Interviewer: The target is a 2'-5' RNA ligase family protein from Coprobacillaceae, with this sequence: MYHLSLYFDEKTTKQLQTYQIHLSQSLKPTVHLTLIRFDSHHLDWIIQELDNLLKEYRIFELYFVSLGSLQAKHLFIQPVYHASLHDLMKKIDLIIKCDPSVHLSSYYQFLNWLPHVTIARNQNRQQITQNFSLLNQQFKPFKGKVTQIRLTHLQPYQEIKVWNLR

The starting nanobody is: QVQLQESGGGLVQPGGSLRLSCAASGSTSPPYAMGWYRQDPGKGRELVALINIRGSTLYAGSVKGRFTISRDNAKNTVYLEMSSLKPEDTAVYYCNAVQSSGRYLSEQFWGQGTQVTVSS

Backbone model:
Amino acid sequence: MYHLSLYFDEKTTKQLQTYQIHLSQSLKPTVHLTLIRFDSHHLDWIIQELDNLLKEYRIFELYFVSLGSLQAKHLFIQPVYHASLHDLMKKIDLIIKCDPSVHLSSYYQFLNWLPHVTIARNQNRQQITQNFSLLNQQFKPFKGKVTQIRLTHLQPYQEIKVWNLR
Amino acid sequence: QVQLQESGGGLVQPGGSLRLSCAASGSTSPPYAMGWYRQDPGKGRELVALINIRGSTLYAGSVKGRFTISRDNAKNTVYLEMSSLKPEDTAVYYCNAVQSSGRYLSEQFWGQGTQVTVSS
Repeated sequence: MYHLSLYFDEKTTKQLQTYQIHLSQSLKPTVHLTLIRFDSHHLDWIIQELDNLLKEYRIFELYFVSLGSLQAKHLFIQPVYHASLHDLMKKIDLIIKCDPSVHLSSYYQFLNWLPHVTIARNQNRQQITQNFSLLNQQFKPFKGKVTQIRLTHLQPYQEIKVWNLR
Repeated sequence: QVQLQESGGGLVQPGGSLRLSCAASGSTSPPYAMGWYRQDPGKGRELVALINIRGSTLYAGSVKGRFTISRDNAKNTVYLEMSSLKPEDTAVYYCNAVQSSGRYLSEQFWGQGTQVTVSS
């Protein structure tokens, strides 16, 4: 299972981390926004096409505006769904749709995808209620910079390719 | 909406050659990618070859070195040159196109298929 995810500059990363709850002792992966999770039998071709798309891709901003809960088990920070984010997803989707061996998670299919940065995991319902209330009192919307995209494998964790945006 | 019309299928002896064509119509811009799939009886469609608008290609291992895909973006047409044909290449060949949609992230379109038969 491969993940393609956005990563941020140091300032944005630190801001997101201030909202993390029960942070794992592991620092990997750091706070991120997953674009897509997939499997493929043609990963080398996908990497080639992603390299062509991403090697000169420009830095862009996201405006982080809300807190949310996913499946009553995870807390997240959600950005505005900017045209810049949508345009990147369209270009990636075009590449992915060319490969018939790709199996997409249902969360990353059209109309089901909710862009988010997870800040708490594996909460029970009482923890969700308490932690959301606390974070909601502190949360202030902020701008962040997307400076990097990574292709990773998570079990075990491995960085397969890293693109630094310009 | 993109419509695909295949041509060039037929009967050929082992070791022979065929050229398939597929023209795309109903769009003001070339599809992002076009390609060919084939279907054996009782199995799903398998990738044969694809080519994107930049000219980047992907081939199934079983046809690499024998088949060549190309496209003419001005005509919105993709070609598959098949050489050194084997009986196992016998299948219905389907043209495929991938295009961006205003309503969805991307869409796929399929032709109706053309039969390729390789036999003595």

Every structure and binding outcome here is predicted from a modeled interface, not measured.

The first step is N52S in the binder's CDR2, numbering sequentially along each chain. What happens?

Designer: The binder's N52 hydrogen-bonds to target E49. With serine, predicted binding is improved, and this becomes the parent sequence. S52 keeps the bond, while binder Y32 gains one to E49 and binder A33 settles against target C98. Some CDR2 contacts with target W45 and C98 are lost. The smaller side chain probably lets CDR1 sit closer.

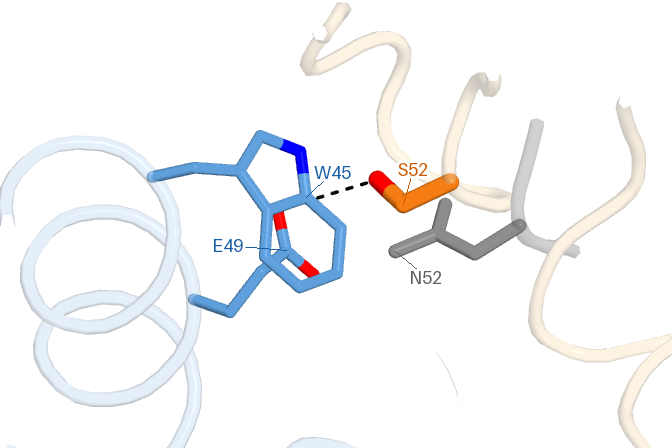
N52S beside target W45 and E49, with the old side chain gray, the new one orange and target residues blue. Only one of the repeated predictions is pictured each time, with dashes for its possible hydrogen bonds; a bond that most other predictions lack is treated as absent in the text.

Interviewer: What about Y32W/L58R/Y104V?

Designer: Besides bonding to target E49, Y32 rests on L94, I95 and C98. Binder L58 lies against target H42 and W45, and Y104 grazes target K90. The variant is a far poorer predicted binder and is dropped. It has no reliable modeled pose. A bulkier ring at 32 or a charge at 58 might disturb the packing, but the effects can't be separated.

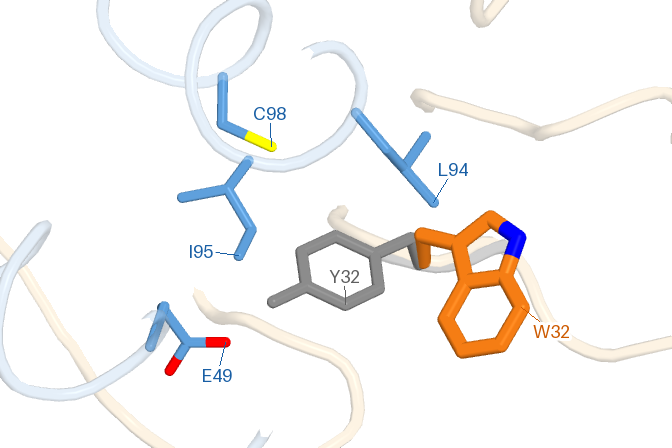
Y32W laid onto the earlier design's pose, with target E49, L94, I95 and C98.

Interviewer: How does L50Y/R54A fare?

Designer: In CDR2, L50 touches target W45 and R54 leans on the target's N52. Predicted affinity is far lower, so the parent sequence stays. No dependable pose emerges. Tyrosine may be too large beside W45, or alanine too short to reach the target helix.

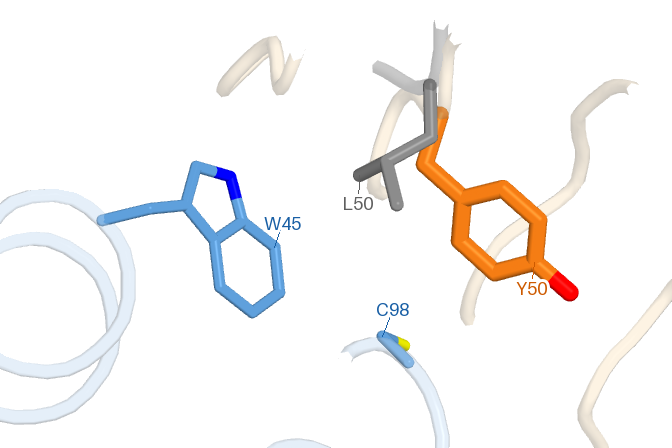
L50Y with target W45 and C98.

Interviewer: And L105G/S106A, in CDR3?

Designer: L105 contacts target F110. S106 hydrogen-bonds to target D93 through both backbone and side chain, and lies against L94 and K97. The pair is computed to be favorable and is carried forward. A106 keeps the backbone bond and nestles against D93, L94 and K97, while G105 only brushes the target and binder A33 leaves target C98. A methyl group may suit this partly nonpolar spot, or glycine may relax the loop. Neither mutation is tested alone.

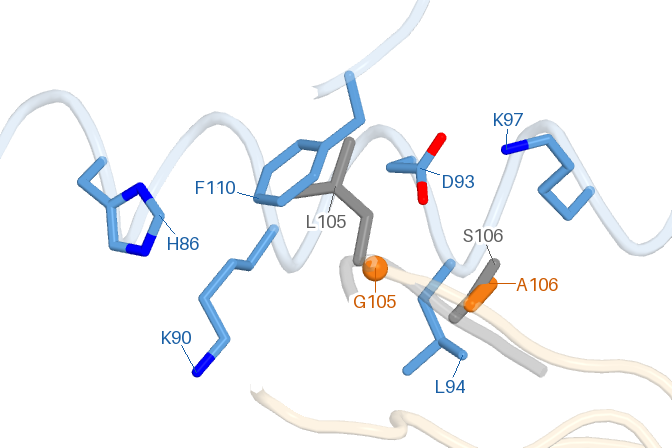
S106A and L105G with target H86, K90, D93, L94, K97 and F110.

Interviewer: What does S56G/L58Q/S100T do?

Designer: S56 in CDR2 has a backbone hydrogen bond with target W45, touches W45 and Q48, and hydrogen-bonds to Q48 and E49. L58 covers target H42 and W45, and S100 in CDR3 meets target L94. Predicted binding is greatly reduced, and none of these is kept. G56 retains only the backbone bond, Q58 still reaches both rings, T100 makes only faint contact, and binder L47 loses target P100. Losing the side chain at 56 and putting a polar amide on the aromatic rings are both plausible costs.

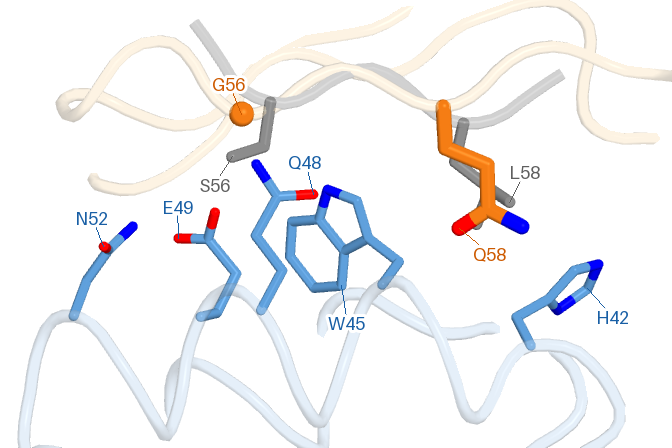
S56G and L58Q with target H42, W45, Q48, E49 and N52.

Interviewer: What about S56R alone?

Designer: The serine again starts out engaging target W45, Q48 and E49. Predicted binding is essentially unchanged, so S56 stays. Arginine contacts all of them, keeps the hydrogen bonds to W45 and Q48, and forms a salt bridge with E49. The cost of desolvating and ordering a long, charged side chain may cancel that gain.

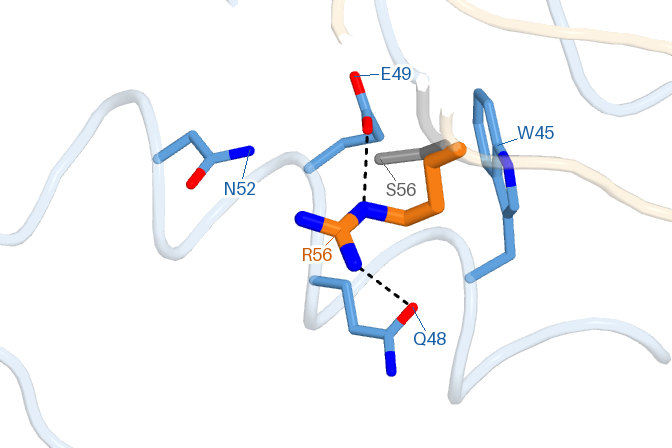
S56R with target W45, Q48, E49 and N52.

Interviewer: The next step is R54K. How does it compare?

Designer: R54 rests against the target's N52. Predicted affinity is about the same, and the mutation isn't adopted. Lysine makes the same contact, and binder A33 regains target C98. Both side chains have a long aliphatic stem, which is probably what this contact uses.

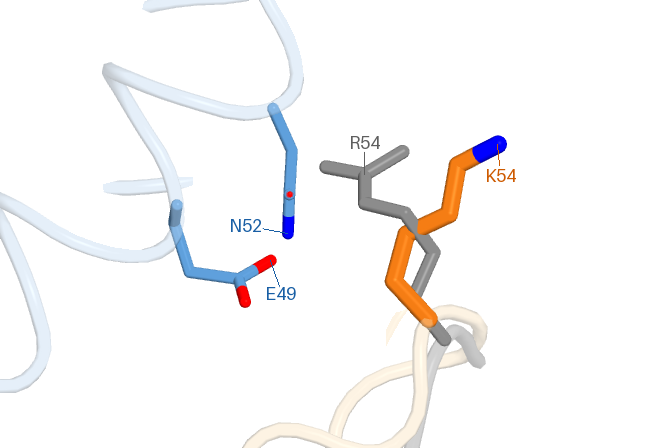
R54K with target E49 and N52.

Interviewer: And S56M/V98T?

Designer: S56 has its hydrogen bonds to the target helix, and V98 in CDR3 sits on target C98. The pair is computed to be neutral, leaving the parent sequence as it is. M56 keeps the backbone bond to target W45 and trades the bonds to Q48 and E49 for packing. T98 touches target K97 and C98, and binder A33 also meets C98. Packing may make up for the lost bonds, and threonine is close to valine in shape.

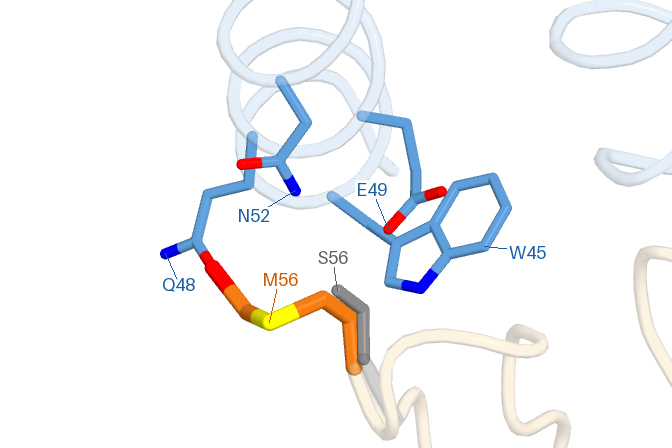
S56M with target W45, Q48, E49 and N52.

Interviewer: What comes of R54L/S56N/R103M?

Designer: R54 touches the target's N52, S56 engages target W45, Q48 and E49, and R103 in CDR3 skims target F110 and L111. This is a better predicted binder and becomes the parent sequence. L54 lies against both E49 and N52 of the target. N56 keeps the W45 backbone bond, touches Q48 and hydrogen-bonds to E49. M103 stays peripheral, and binder A33 returns to target C98. A closer fit of CDR2 along the helix is a likely reason, though this step alone can't assign credit.

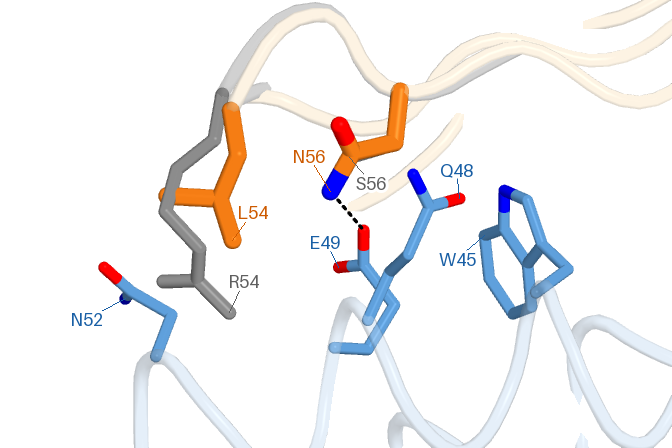
S56N and R54L with target W45, Q48, E49 and N52.

Interviewer: What does the reversal M103R show?

Designer: M103 only grazes target H86, F110 and L111. Predicted binding is about unchanged, and methionine stays. Arginine is just as loosely engaged with F110 and L111, which suggests the previous gain comes from the CDR2 mutations.

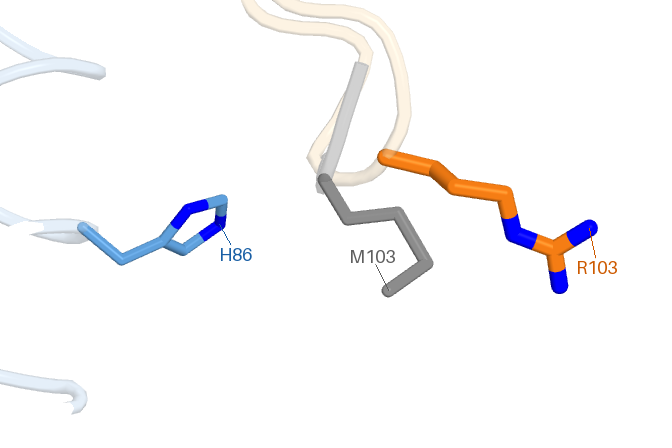
M103R with target H86.

Interviewer: And the reversal N56S?

Designer: N56 bonds to target W45 and E49 and touches Q48. Predicted affinity is lower with serine, so N56 is retained. S56 still bonds to E49 and now rests on W45, but the backbone bond and the Q48 contact disappear. Binder L50 replaces A33 against target C98. With leucine at 54, asparagine appears to hold this loop in place better than serine does.

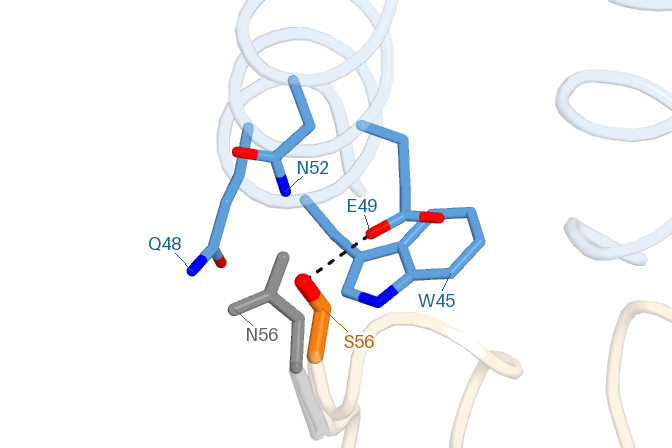
N56S with target W45, Q48, E49 and N52.

Interviewer: How about Y104L?

Designer: Y104 makes only glancing contact with target F110 and L111. The mutation is computed to be neutral and isn't carried forward. Leucine brushes the same residues, so the aromatic ring seems to add little at this edge.

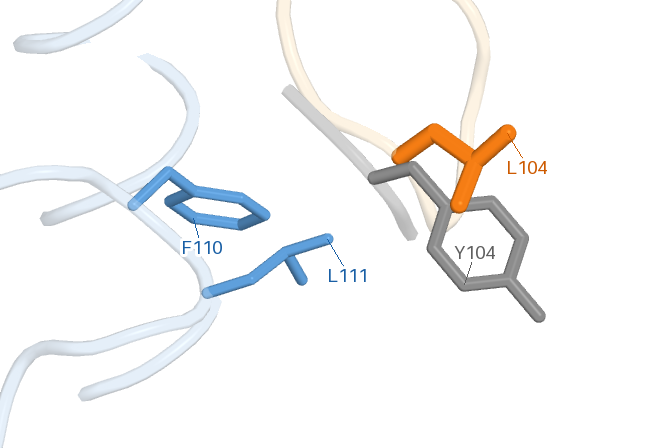
Y104L with target F110 and L111.

Interviewer: What happens with Y32N/N56Q/V98H?

Designer: Y32 links target E49 to the patch of L94, I95 and C98. N56 holds target W45, Q48 and E49, and V98 touches target C98. Predicted binding is sharply reduced, and the parent sequence stands. The variant can't be placed with confidence, so its contacts are unknown. Asparagine probably can't span what tyrosine does, and histidine may crowd C98, but the longer amide at 56 could also contribute.

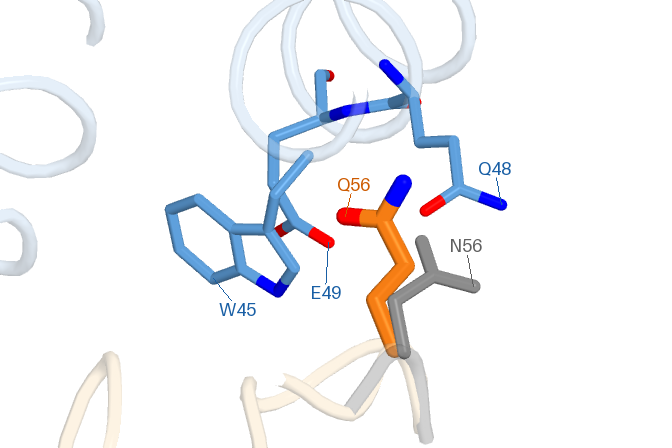
N56Q laid onto the earlier design's pose, with target W45, Q48 and E49.

Interviewer: What about S52N, restoring the binder's original residue?

Designer: S52 hydrogen-bonds to target E49. The mutation is computed to be strongly unfavorable, so serine stays. Asparagine still makes that bond, but binder Y32 loses target I95, A33 loses target C98, and L54 loses the target's N52. A new backbone bond between binder A106 and target K97 doesn't compensate. As in the first step, size seems to matter: the larger residue probably keeps its neighbors from seating.

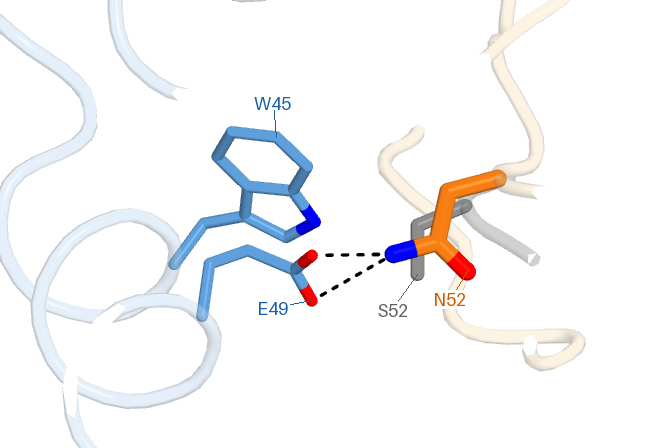
S52N with target W45 and E49.

Interviewer: And G102F?

Designer: G102 in CDR3 scarcely reaches target K90. The variant is neither a better nor a poorer predicted binder, and glycine stays. Phenylalanine only skims target F110, probably burying too little surface to help.

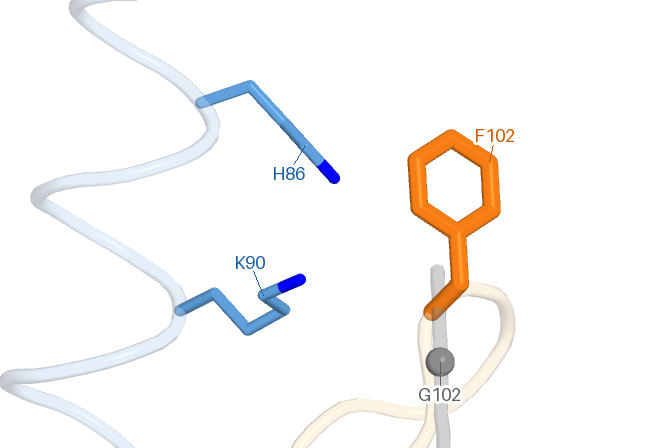
G102F with target H86 and K90.

Interviewer: Which design comes out best overall?

Designer: The one carrying N52S/R54L/S56N/R103M/L105G/S106A. It is a far better predicted binder than the starting nanobody, and its interface is modeled with confidence. Its sequence is: QVQLQESGGGLVQPGGSLRLSCAASGSTSPPYAMGWYRQDPGKGRELVALISILGNTLYAGSVKGRFTISRDNAKNTVYLEMSSLKPEDTAVYYCNAVQSSGMYGAEQFWGQGTQVTVSS

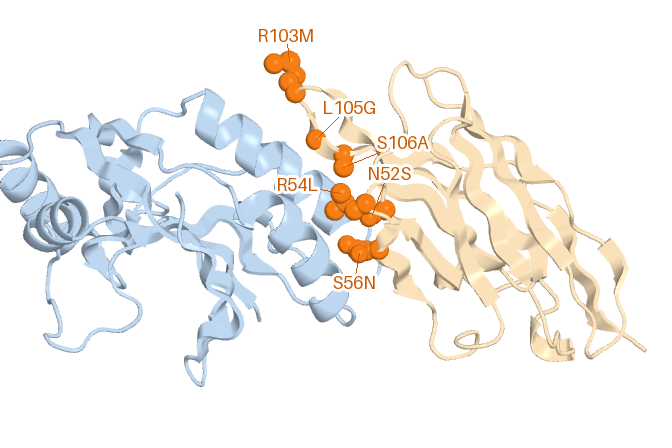
The whole final complex, with the target pale blue, the binder pale orange and side chains that differ from the start as orange spheres.

Interviewer: So what does this target want from a binder?

Designer: The predictions favor a close fit around target E49, with hydrogen bonds from binder Y32, S52 and N56. Single mutations give the clearest support to a small serine at 52 and, alongside L54, to asparagine over serine at 56. Position 54 appears to suit a side chain with some aliphatic length and needs no positive charge.

The favored design also covers the target's nonpolar surfaces. Binder Y32 lies on L94, I95 and C98, with A33 and V98 joining it at C98. Binder L50 and L58 meet target W45, and framework Y37 and L47 meet target P100. In CDR3, a small A106 next to G105 makes a backbone bond with target D93, and Q108 bonds to the backbone of target K97.

The predictions argue against asparagine at binder position 52. They also disfavor the combinations that replace Y32, enlarge L50 or make L58 polar, although those mutations are never isolated. An added salt bridge from position 56 brings no predicted gain, nor do the substitutions tried at the loosely engaged positions 102 to 104.